# Changing a nanobody's interface with a RelE/ParE family toxin

The target is a RelE/ParE family toxin from a type II toxin-antitoxin system of Lactobacillus gasseri, and the binder is a 120-residue nanobody.

Target sequence: MSYLKKNCKKIIDRLDEFSAASNLSEIPSDPPPRCHPLTGNLNNKFAVDVSGNYRMIFEGYDKNDKLSIKKSEIVTIQIVAIDDYH

Starting nanobody: EVQLVESGGGLVQAGGSLRLSCAASGFSFSSADTTWYRQAPGKEREWVAAIYSNGTTFYADSVKGRFTISRDNSKNTVYLQMNSLKPEDTAVYYCNVDVYYGDDYDDEYWGQGTQVTVSS

The two are predicted to dock like this:
């Protein structure tokens, strides 16, 4: 419970940071937060670190609410999963 | 243990300025994410501004253009420069730090808070 409580705060912080950004390109790819596109089965999704062990996986949408993989177009995100690293 | 000490709060007239400081010992701000929050009596704690370890900054809409977060690594201190202050900015301001050790463990630290009071 305490670990999930800490992770919930960091998820909320990331969402506040995303809301403050004009688009996803303003969120650094440097750690942290290490915002980066995913590949394979998740090739239309992005991740950011929310702790040393967990990441937030999300989809990005442009101003017309269409799915986008171009960071500069992305103005809205939708959380897909909270996932742990190996 | 790590210490975070906020300072720089006080009473100021509307339109005035204050600079808050969050000085750290026991860790480096260059390896940390720092967030300023504020909380007014009877209200939820409000996210105000953040600075990532790489220097990238973000601001809540309510303070954008008026507040500037910055970091001086030589003094291991994060600042919040608050200009054009409004009575609505009256709150206790808290410095919060997340330190990443690269693997699965993070440390989180809070300061004790510094009171900012903006009179009309």
């Amino acid at each position: 419970m305490s670990y999930l409580k800490k992770n919930c705060k960091k998820i909320i912080d990331r969402l506040d940071e995303f809301s403050a950004a004009s688009n996803l390109s303003e969120i650094p790819s440097d750690p942290p937060p290490r915002c980066h596109p995913l590949t394979g089965n998740l090739n239309n999704k992005f991740a950011v670190d929310v702790s040393g062990n967990y990441r937030m996986i999300f989809e990005g949408y442009d101003k017309n609410d269409k799915l986008s993989i171009k960071k500069s177009e992305i103005v809205t995100i939708q959380i897909v999963a909270i996932d742990d690293y190996h | 243990e790590v210490q975070l000490v906020e300072s720089g709060g006080g009473l100021v007239q509307a339109g005035g300025s204050l600079r808050l400081s969050c000085a750290a010992s026991g860790f480096s701000f260059s390896s940390a994410d720092t967030t300023w929050y504020r909380q007014a009596p009877g209200k939820e704690r409000e996210w105000v501004a953040a600075i990532y370890s790489n220097g990238t900054t973000f601001y809540a809409d309510s303070v954008k253009g008026r507040f500037t977060i910055s970091r001086d690594n030589s003094k291991n201190t994060v600042y919040l420069q608050m200009n054009s202050l409004k009575p609505e900015d009256t709150a206790v301001y808290y410095c919060n730090v997340d330190v990443y050790y690269g693997d699965d463990y993070d440390d989180e630290y809070w300061g004790q808070g510094t009171q900012v009071t903006v009179s009309s």

The site combines a charged helical face, spanning target K9 to A21, with a proline-rich loop and a nearby strand. Numbering is sequential along each chain rather than by an antibody scheme, and all changes are in the nanobody. Every structure and outcome here is a computer prediction, not a measurement. Each mutant is built from and compared with the current lead, initially the starting nanobody.

## 1. Y100R

Y100, in the CDR3 loop, rests against target P32 and S51. The mutant underperforms in silico. No reliable pose emerges, but a charged arginine may suit the proline's nonpolar surface less well than an aromatic ring does.

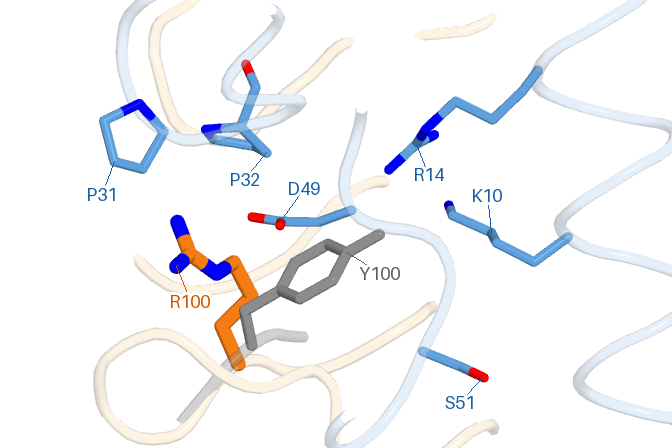
Y100R near target P32 and S51, with the old side chain gray, the new one orange and target residues blue. Here and below, any dashes link polar atoms that lie close in one sampled model; the discussion ignores those that don't recur across predictions.

## 2. Y52D/D98F

In CDR2, Y52 hydrogen-bonds to target E17 and lies against P28 and P33, while D98 in CDR3 forms salt bridges with target K9 and K10. By the model, this mutant is far less likely to bind. Its placement is uncertain, and either change could be responsible: one puts an acid near target E17, and the other removes the lysines' charge partner.

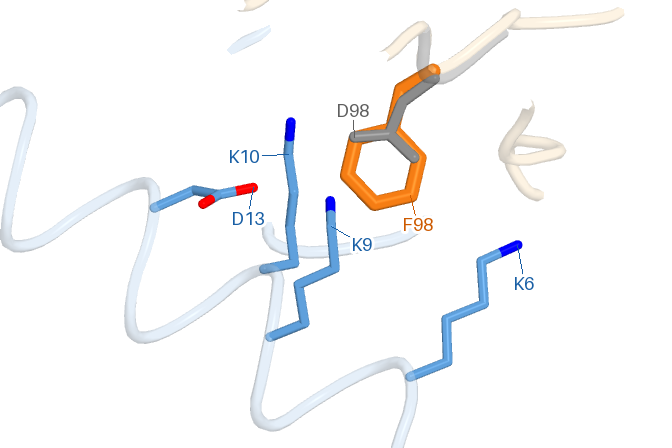
D98F, laid onto the earlier pose, near target K9, K10 and D13.

## 3. F58H

F58 in CDR2 covers target E17, A20, A21, E26 and I27. Histidine here underperforms badly in silico, leaving no dependable pose. The smaller, more polar ring is probably a poor cover for the alanines and isoleucine.

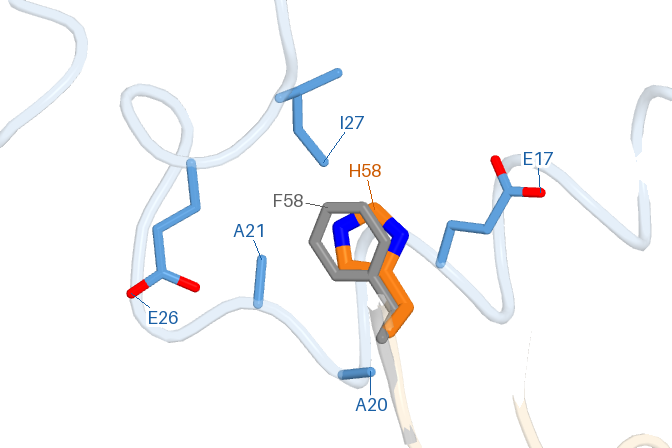
F58H, laid onto the earlier pose, near target A20, A21 and I27.

## 4. Y59F/D98Q/D104E/E108H

Y59 in CDR2 grazes target A20. In CDR3, D98 pairs with target K9 and K10, D104 hydrogen-bonds to target N53, and E108 pairs with target K9. The model finds the combination less likely to bind and cannot place it with confidence. Losing both acids that face the lysines is a plausible cause.

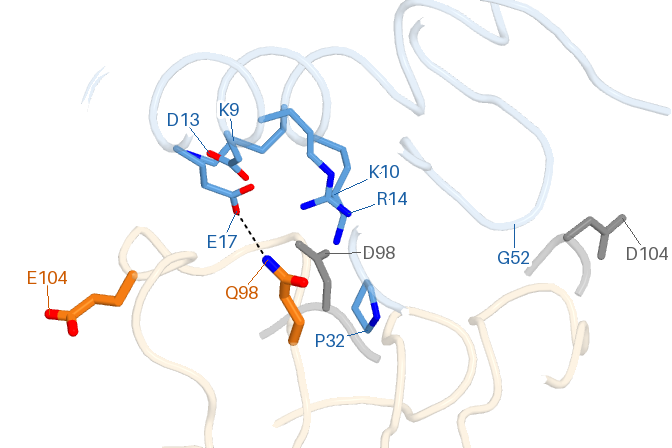
D98Q and D104E with target K9, K10, D13 and G52.

## 5. S53K/Y59L/D104V/D106L

S53 in CDR2 brushes target P31 and P32, and Y59 brushes A20. The CDR3 aspartates D104 and D106 meet target N53 and S51, respectively. This mutant underperforms in silico. Valine cannot supply the old side-chain hydrogen bond, but without a trustworthy pose the cause stays open.

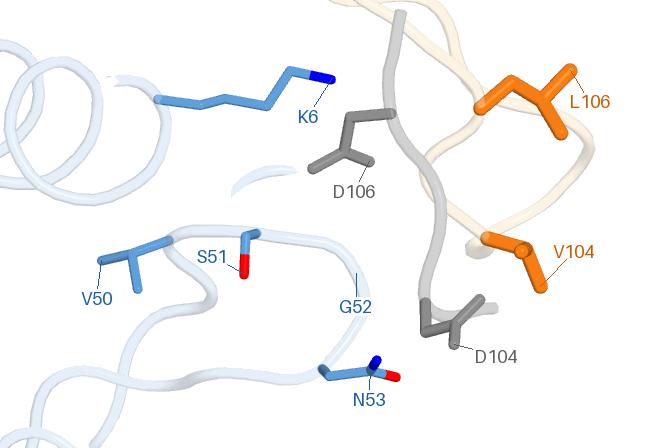
D106L and D104V near target S51, G52 and N53.

## 6. D33E/S53R/Y100M/Y105F

D33 in CDR1 forms salt bridges with target K10 and R14. S53 skims target P31 and P32, Y100 rests on P32 and S51, and Y105 in CDR3 has no steady contact. The mutant outperforms the start in silico and becomes the current lead.

E33 keeps both bridges and reaches target P32, though it approaches the like-charged E17. R53 also settles against P32, while F105 just reaches target N53. M100 adds target D49 and V50 to tyrosine's contacts, perhaps because its flexible chain follows the surface better. The broader packing may explain the gain, but no single change can take the credit.

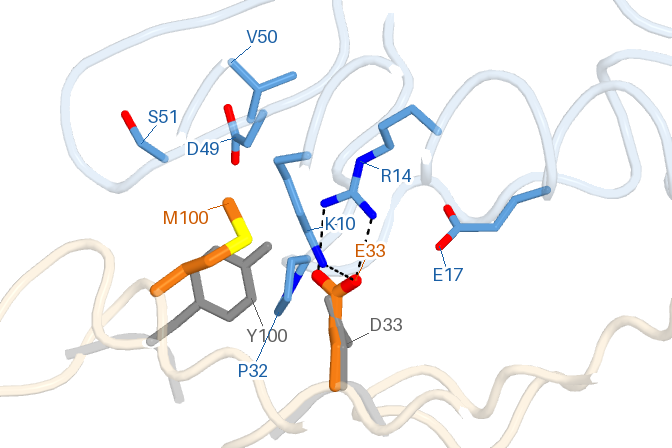
Y100M and D33E with target K10, R14, P32, D49 and V50.

## 7. E33D/A50Y/F58N/M100D

E33 pairs with target K10 and R14, and A50 in CDR2 barely reaches target E17. F58 covers the target's A20 patch, and M100 spans target P32 and D49 to S51. Binding is far less likely, by the model, and no clear pose results. Two nonpolar contacts turn polar, D100 could repel target D49, and Y50 may crowd the interface.

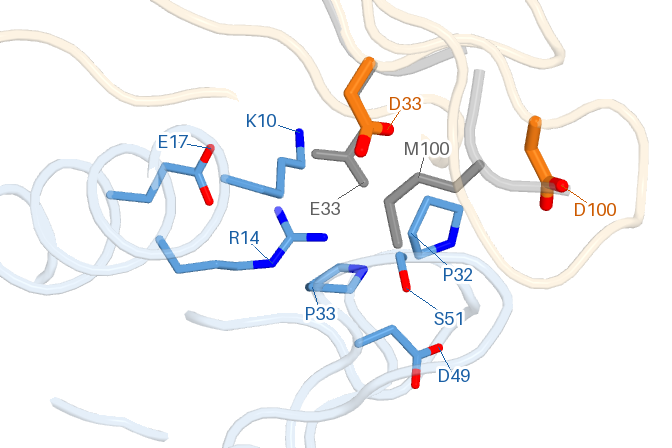
E33D and M100D, laid onto the earlier pose, near target K10, R14 and D49.

## 8. T56I

T56 in CDR2 leans on target P28. In silico, the mutant performs about as well as the current lead, and it is not carried forward. Isoleucine touches the same proline, suggesting that either branched side chain serves. Elsewhere, Y37 gains packing with target K9, and M100 with target K10.

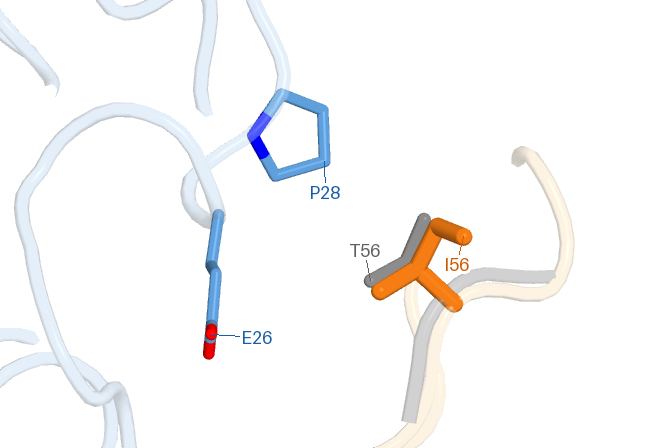
T56I beside target E26 and P28.

## 9. R53G/D98E

R53 lies against target P32, and D98 bridges target K9 and K10 while sitting near D13. The pair of changes underperforms in silico. G53 makes no steady contact, and E98 pairs only with K10. Either loss might outweigh the benefit of moving a negative charge away from target D13.

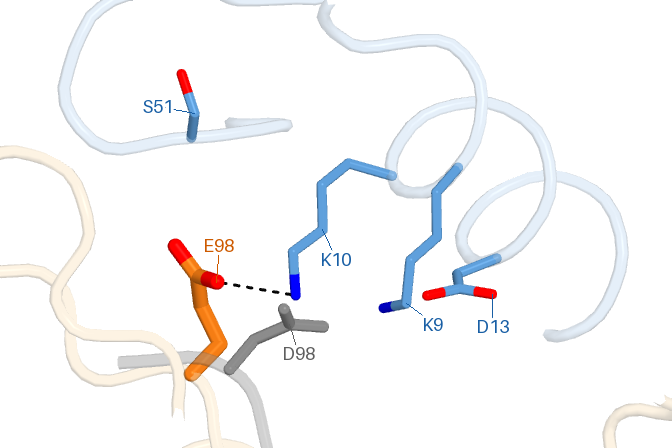
D98E near target K9, K10 and D13.

## 10. Y52E

Y52 hydrogen-bonds to target E17 and packs with P28 and P33. With glutamate, the nanobody is much less likely to bind, by the model. No pose is convincing, but this single change suggests that trading the ring for a negative charge beside target E17 is costly.

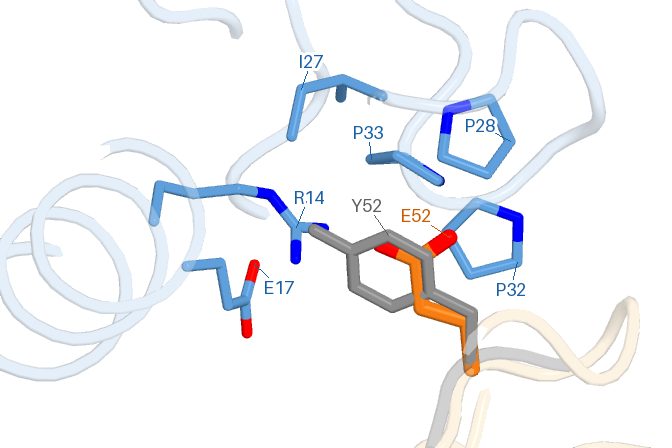
Y52E, laid onto the earlier pose, near target E17, P28 and P33.

## 11. Y59F

Y59 has only glancing contact with target A20. Removing its hydroxyl gives a mutant that outperforms in silico and becomes the current lead. F59 still only grazes A20, while framework Y37 gains packing with target K9. These contacts do not clearly explain the gain.

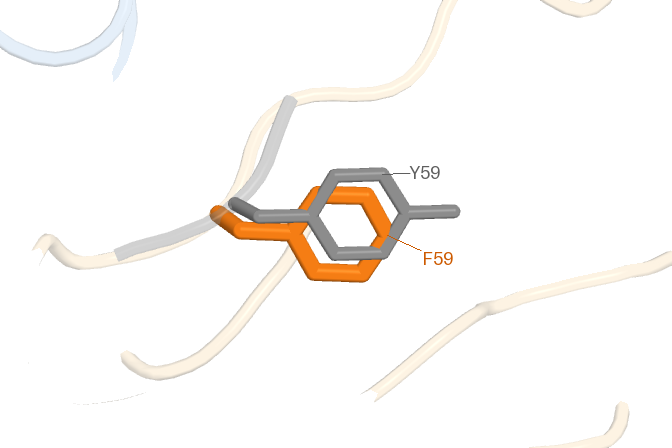
Y59F, with no target residue close enough to draw.

## 12. E33L/F58N/D98Q/F105T

E33 pairs with target K10 and R14, and D98 now pairs with K10 alone. F58 covers the target's A20 patch, and F105 brushes target K6. The mutant underperforms severely in silico and has no reliable pose. Losing those salt bridges along with the F58 ring probably removes too much support.

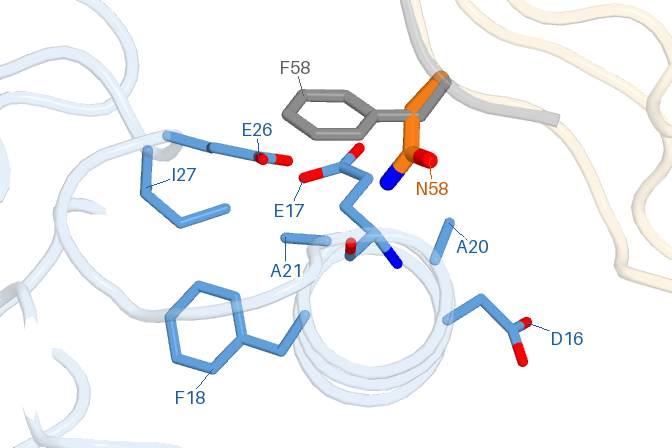
F58N, laid onto the earlier pose, near target A20, A21 and I27.

## 13. N54G/T56G/F58Y/Y101D

In CDR2, N54 and T56 touch target P28, N54 hydrogen-bonds to D30, and F58 covers the A20 patch. Y101 in CDR3 lies on target P31 and P32 and hydrogen-bonds to D49. The model rates this mutant far less likely to bind, with its position unresolved. The glycines give up side-chain packing and D101 may repel target D49, though neither effect is isolated.

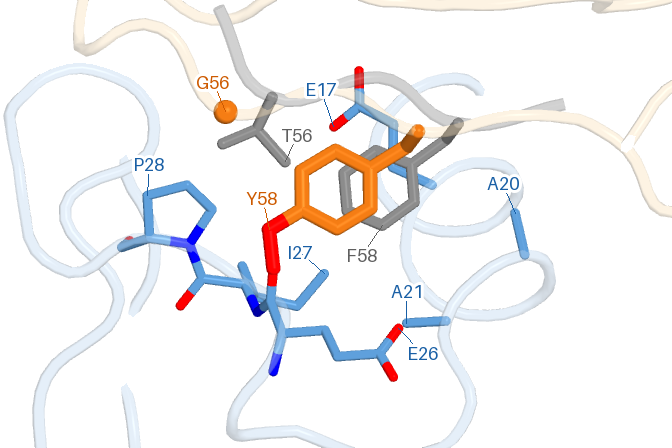
F58Y and T56G near target A20, I27 and P28.

## 14. R53L

R53 packs with target P32 and, in the current lead, hydrogen-bonds to the backbone of P31. Leucine underperforms in silico. It holds no steady contact, suggesting that arginine's reach and hydrogen-bond donors matter more here than hydrophobicity.

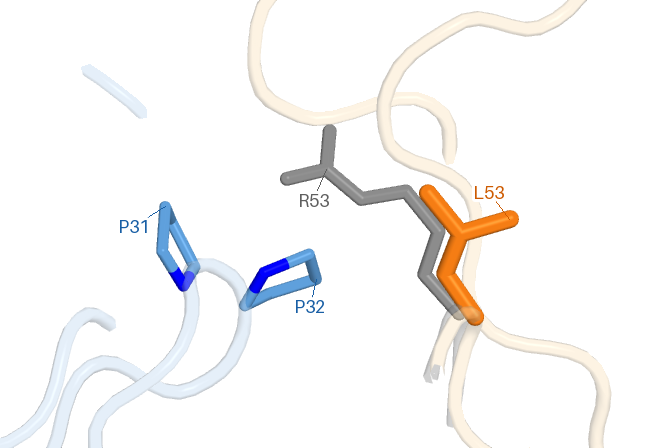
R53L beside target P31 and P32.

## 15. Y52A/D106Y

Y52 engages target E17, P28 and P33, whereas D106 now only skims target K6. By the model, the mutant is less likely to bind. A52 barely reaches P28, while Y106 finds target P32, S51 and G52. F58 gains target E17 but loses A21 and E26, and M100 loses V50. The new tyrosine apparently cannot make up for these losses.

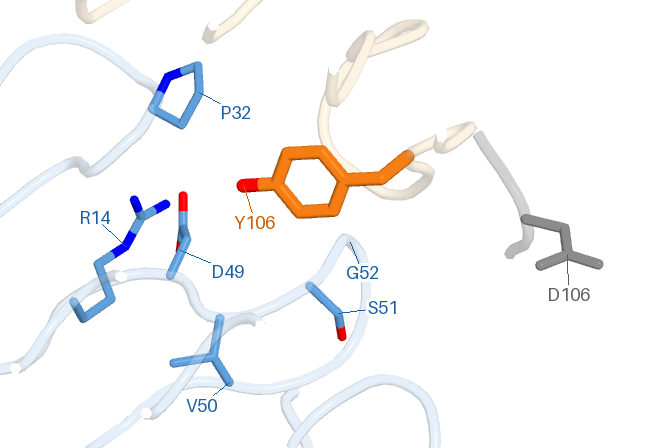
D106Y near target P32, S51 and G52, with the old binder laid onto the new pose.

## 16. E33H/F58Y

E33 bridges target K10 and R14 and touches P32, while F58 covers target A20, A21, E26 and I27. This mutant underperforms by a wide margin in silico. H33 trades the bridges for a hydrogen bond to target E17. Y58 keeps most of its packing and hydrogen-bonds to the target's E26 backbone, while M100 loses target S51. The contacts alone do not reveal which change is costly.

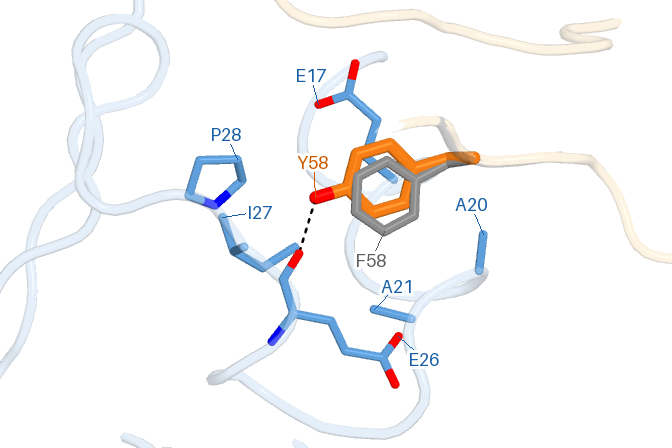
F58Y with target A20, A21, E26 and I27.

## 17. E33H/D106G

E33 again starts out paired with target K10 and R14, and D106 skims target K6. The mutant is more likely to bind, by the model, and becomes the current lead.

The pose shifts. H33 hydrogen-bonds to target E17, A50 packs against it, and Y52 adds target R14 and P32. R53 loses its P32 packing, and M100 releases target V50 and S51. G106 has no steady contact, but its flexibility may let CDR3 resettle, with F105 now lying across the target. Since mutant 16 shares E33H, the contrast points to a cost from F58Y, a benefit from D106G, or both.

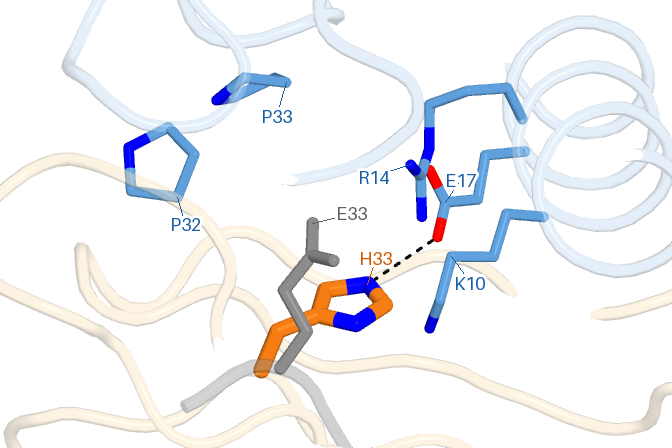
E33H near target K10, R14 and E17.

## 18. F105A

F105 now packs against target R14, P32, P33, D49, V50 and S51. Alanine underperforms in silico. It only brushes target G52, and neighboring D103 and D104 lose their bonds to target R34, despite some new packing elsewhere. The ring probably both fills this surface and steadies CDR3.

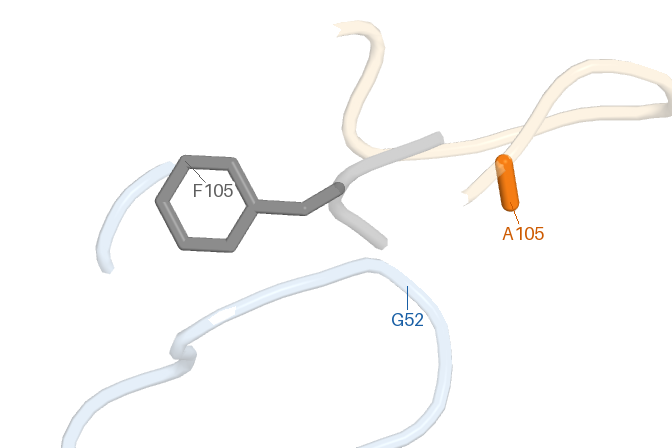
F105A near target G52, with the old binder laid onto the new pose.

## 19. F59R

F59 sits at the margin, grazing target A20. The model finds the mutant about equally likely to bind, so the current lead stays. R59 makes the same light contact, consistent with a peripheral position, although E108 loses its packing with target K9.

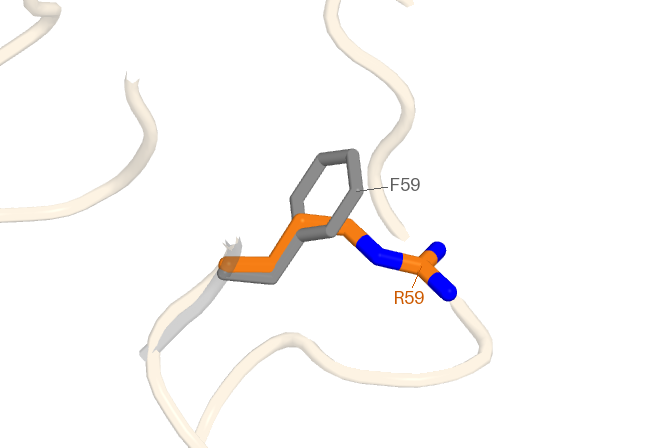
F59R, with no target residue close enough to draw.

## What this target wants from a binder

The best design is mutant 17, which carries D33H/S53R/Y59F/Y100M/Y105F/D106G relative to the start. It far outperforms the starting nanobody in silico, with a confidently predicted interface.

Final nanobody: EVQLVESGGGLVQAGGSLRLSCAASGFSFSSAHTTWYRQAPGKEREWVAAIYRNGTTFFADSVKGRFTISRDNSKNTVYLQMNSLKPEDTAVYYCNVDVMYGDDFGDEYWGQGTQVTVSS

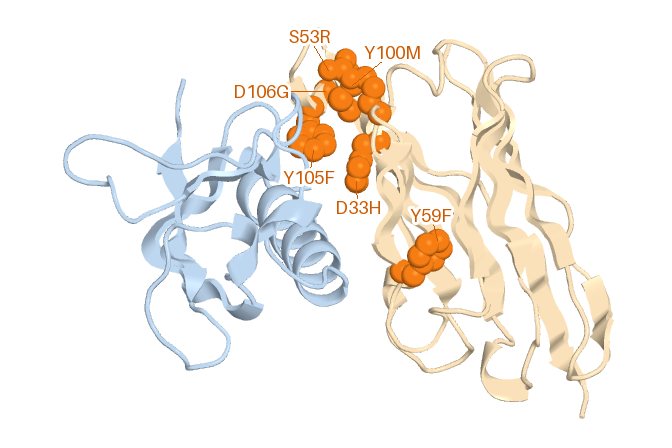
The final complex, with the target pale blue, the binder pale orange and side chains that differ from the start as orange spheres.

The predictions favor three aromatic anchors on the binder: Y52 between target E17 and the prolines, F58 over target A20, A21 and I27, and F105 between the proline-rich loop and the strand. They also favor a long hydrogen-bond donor at binder position 53, reaching the target's P31 backbone. Methionine at 100, histidine at 33 and glycine at 106 belong to the favored design, but each is supported only in combination with other changes.

Around these anchors, the modelled interface pairs binder D98, E108 and D104 with target K10, K9 and R34, respectively. Framework Y37, W47 and W110 rest along the helix. Binder positions 56 and 59 allow some variation.

The predictions argue against acids at binder position 52, more polar replacements for F58, arginine at 100, leucine at 53, and shrinking F105 once it lies against the target.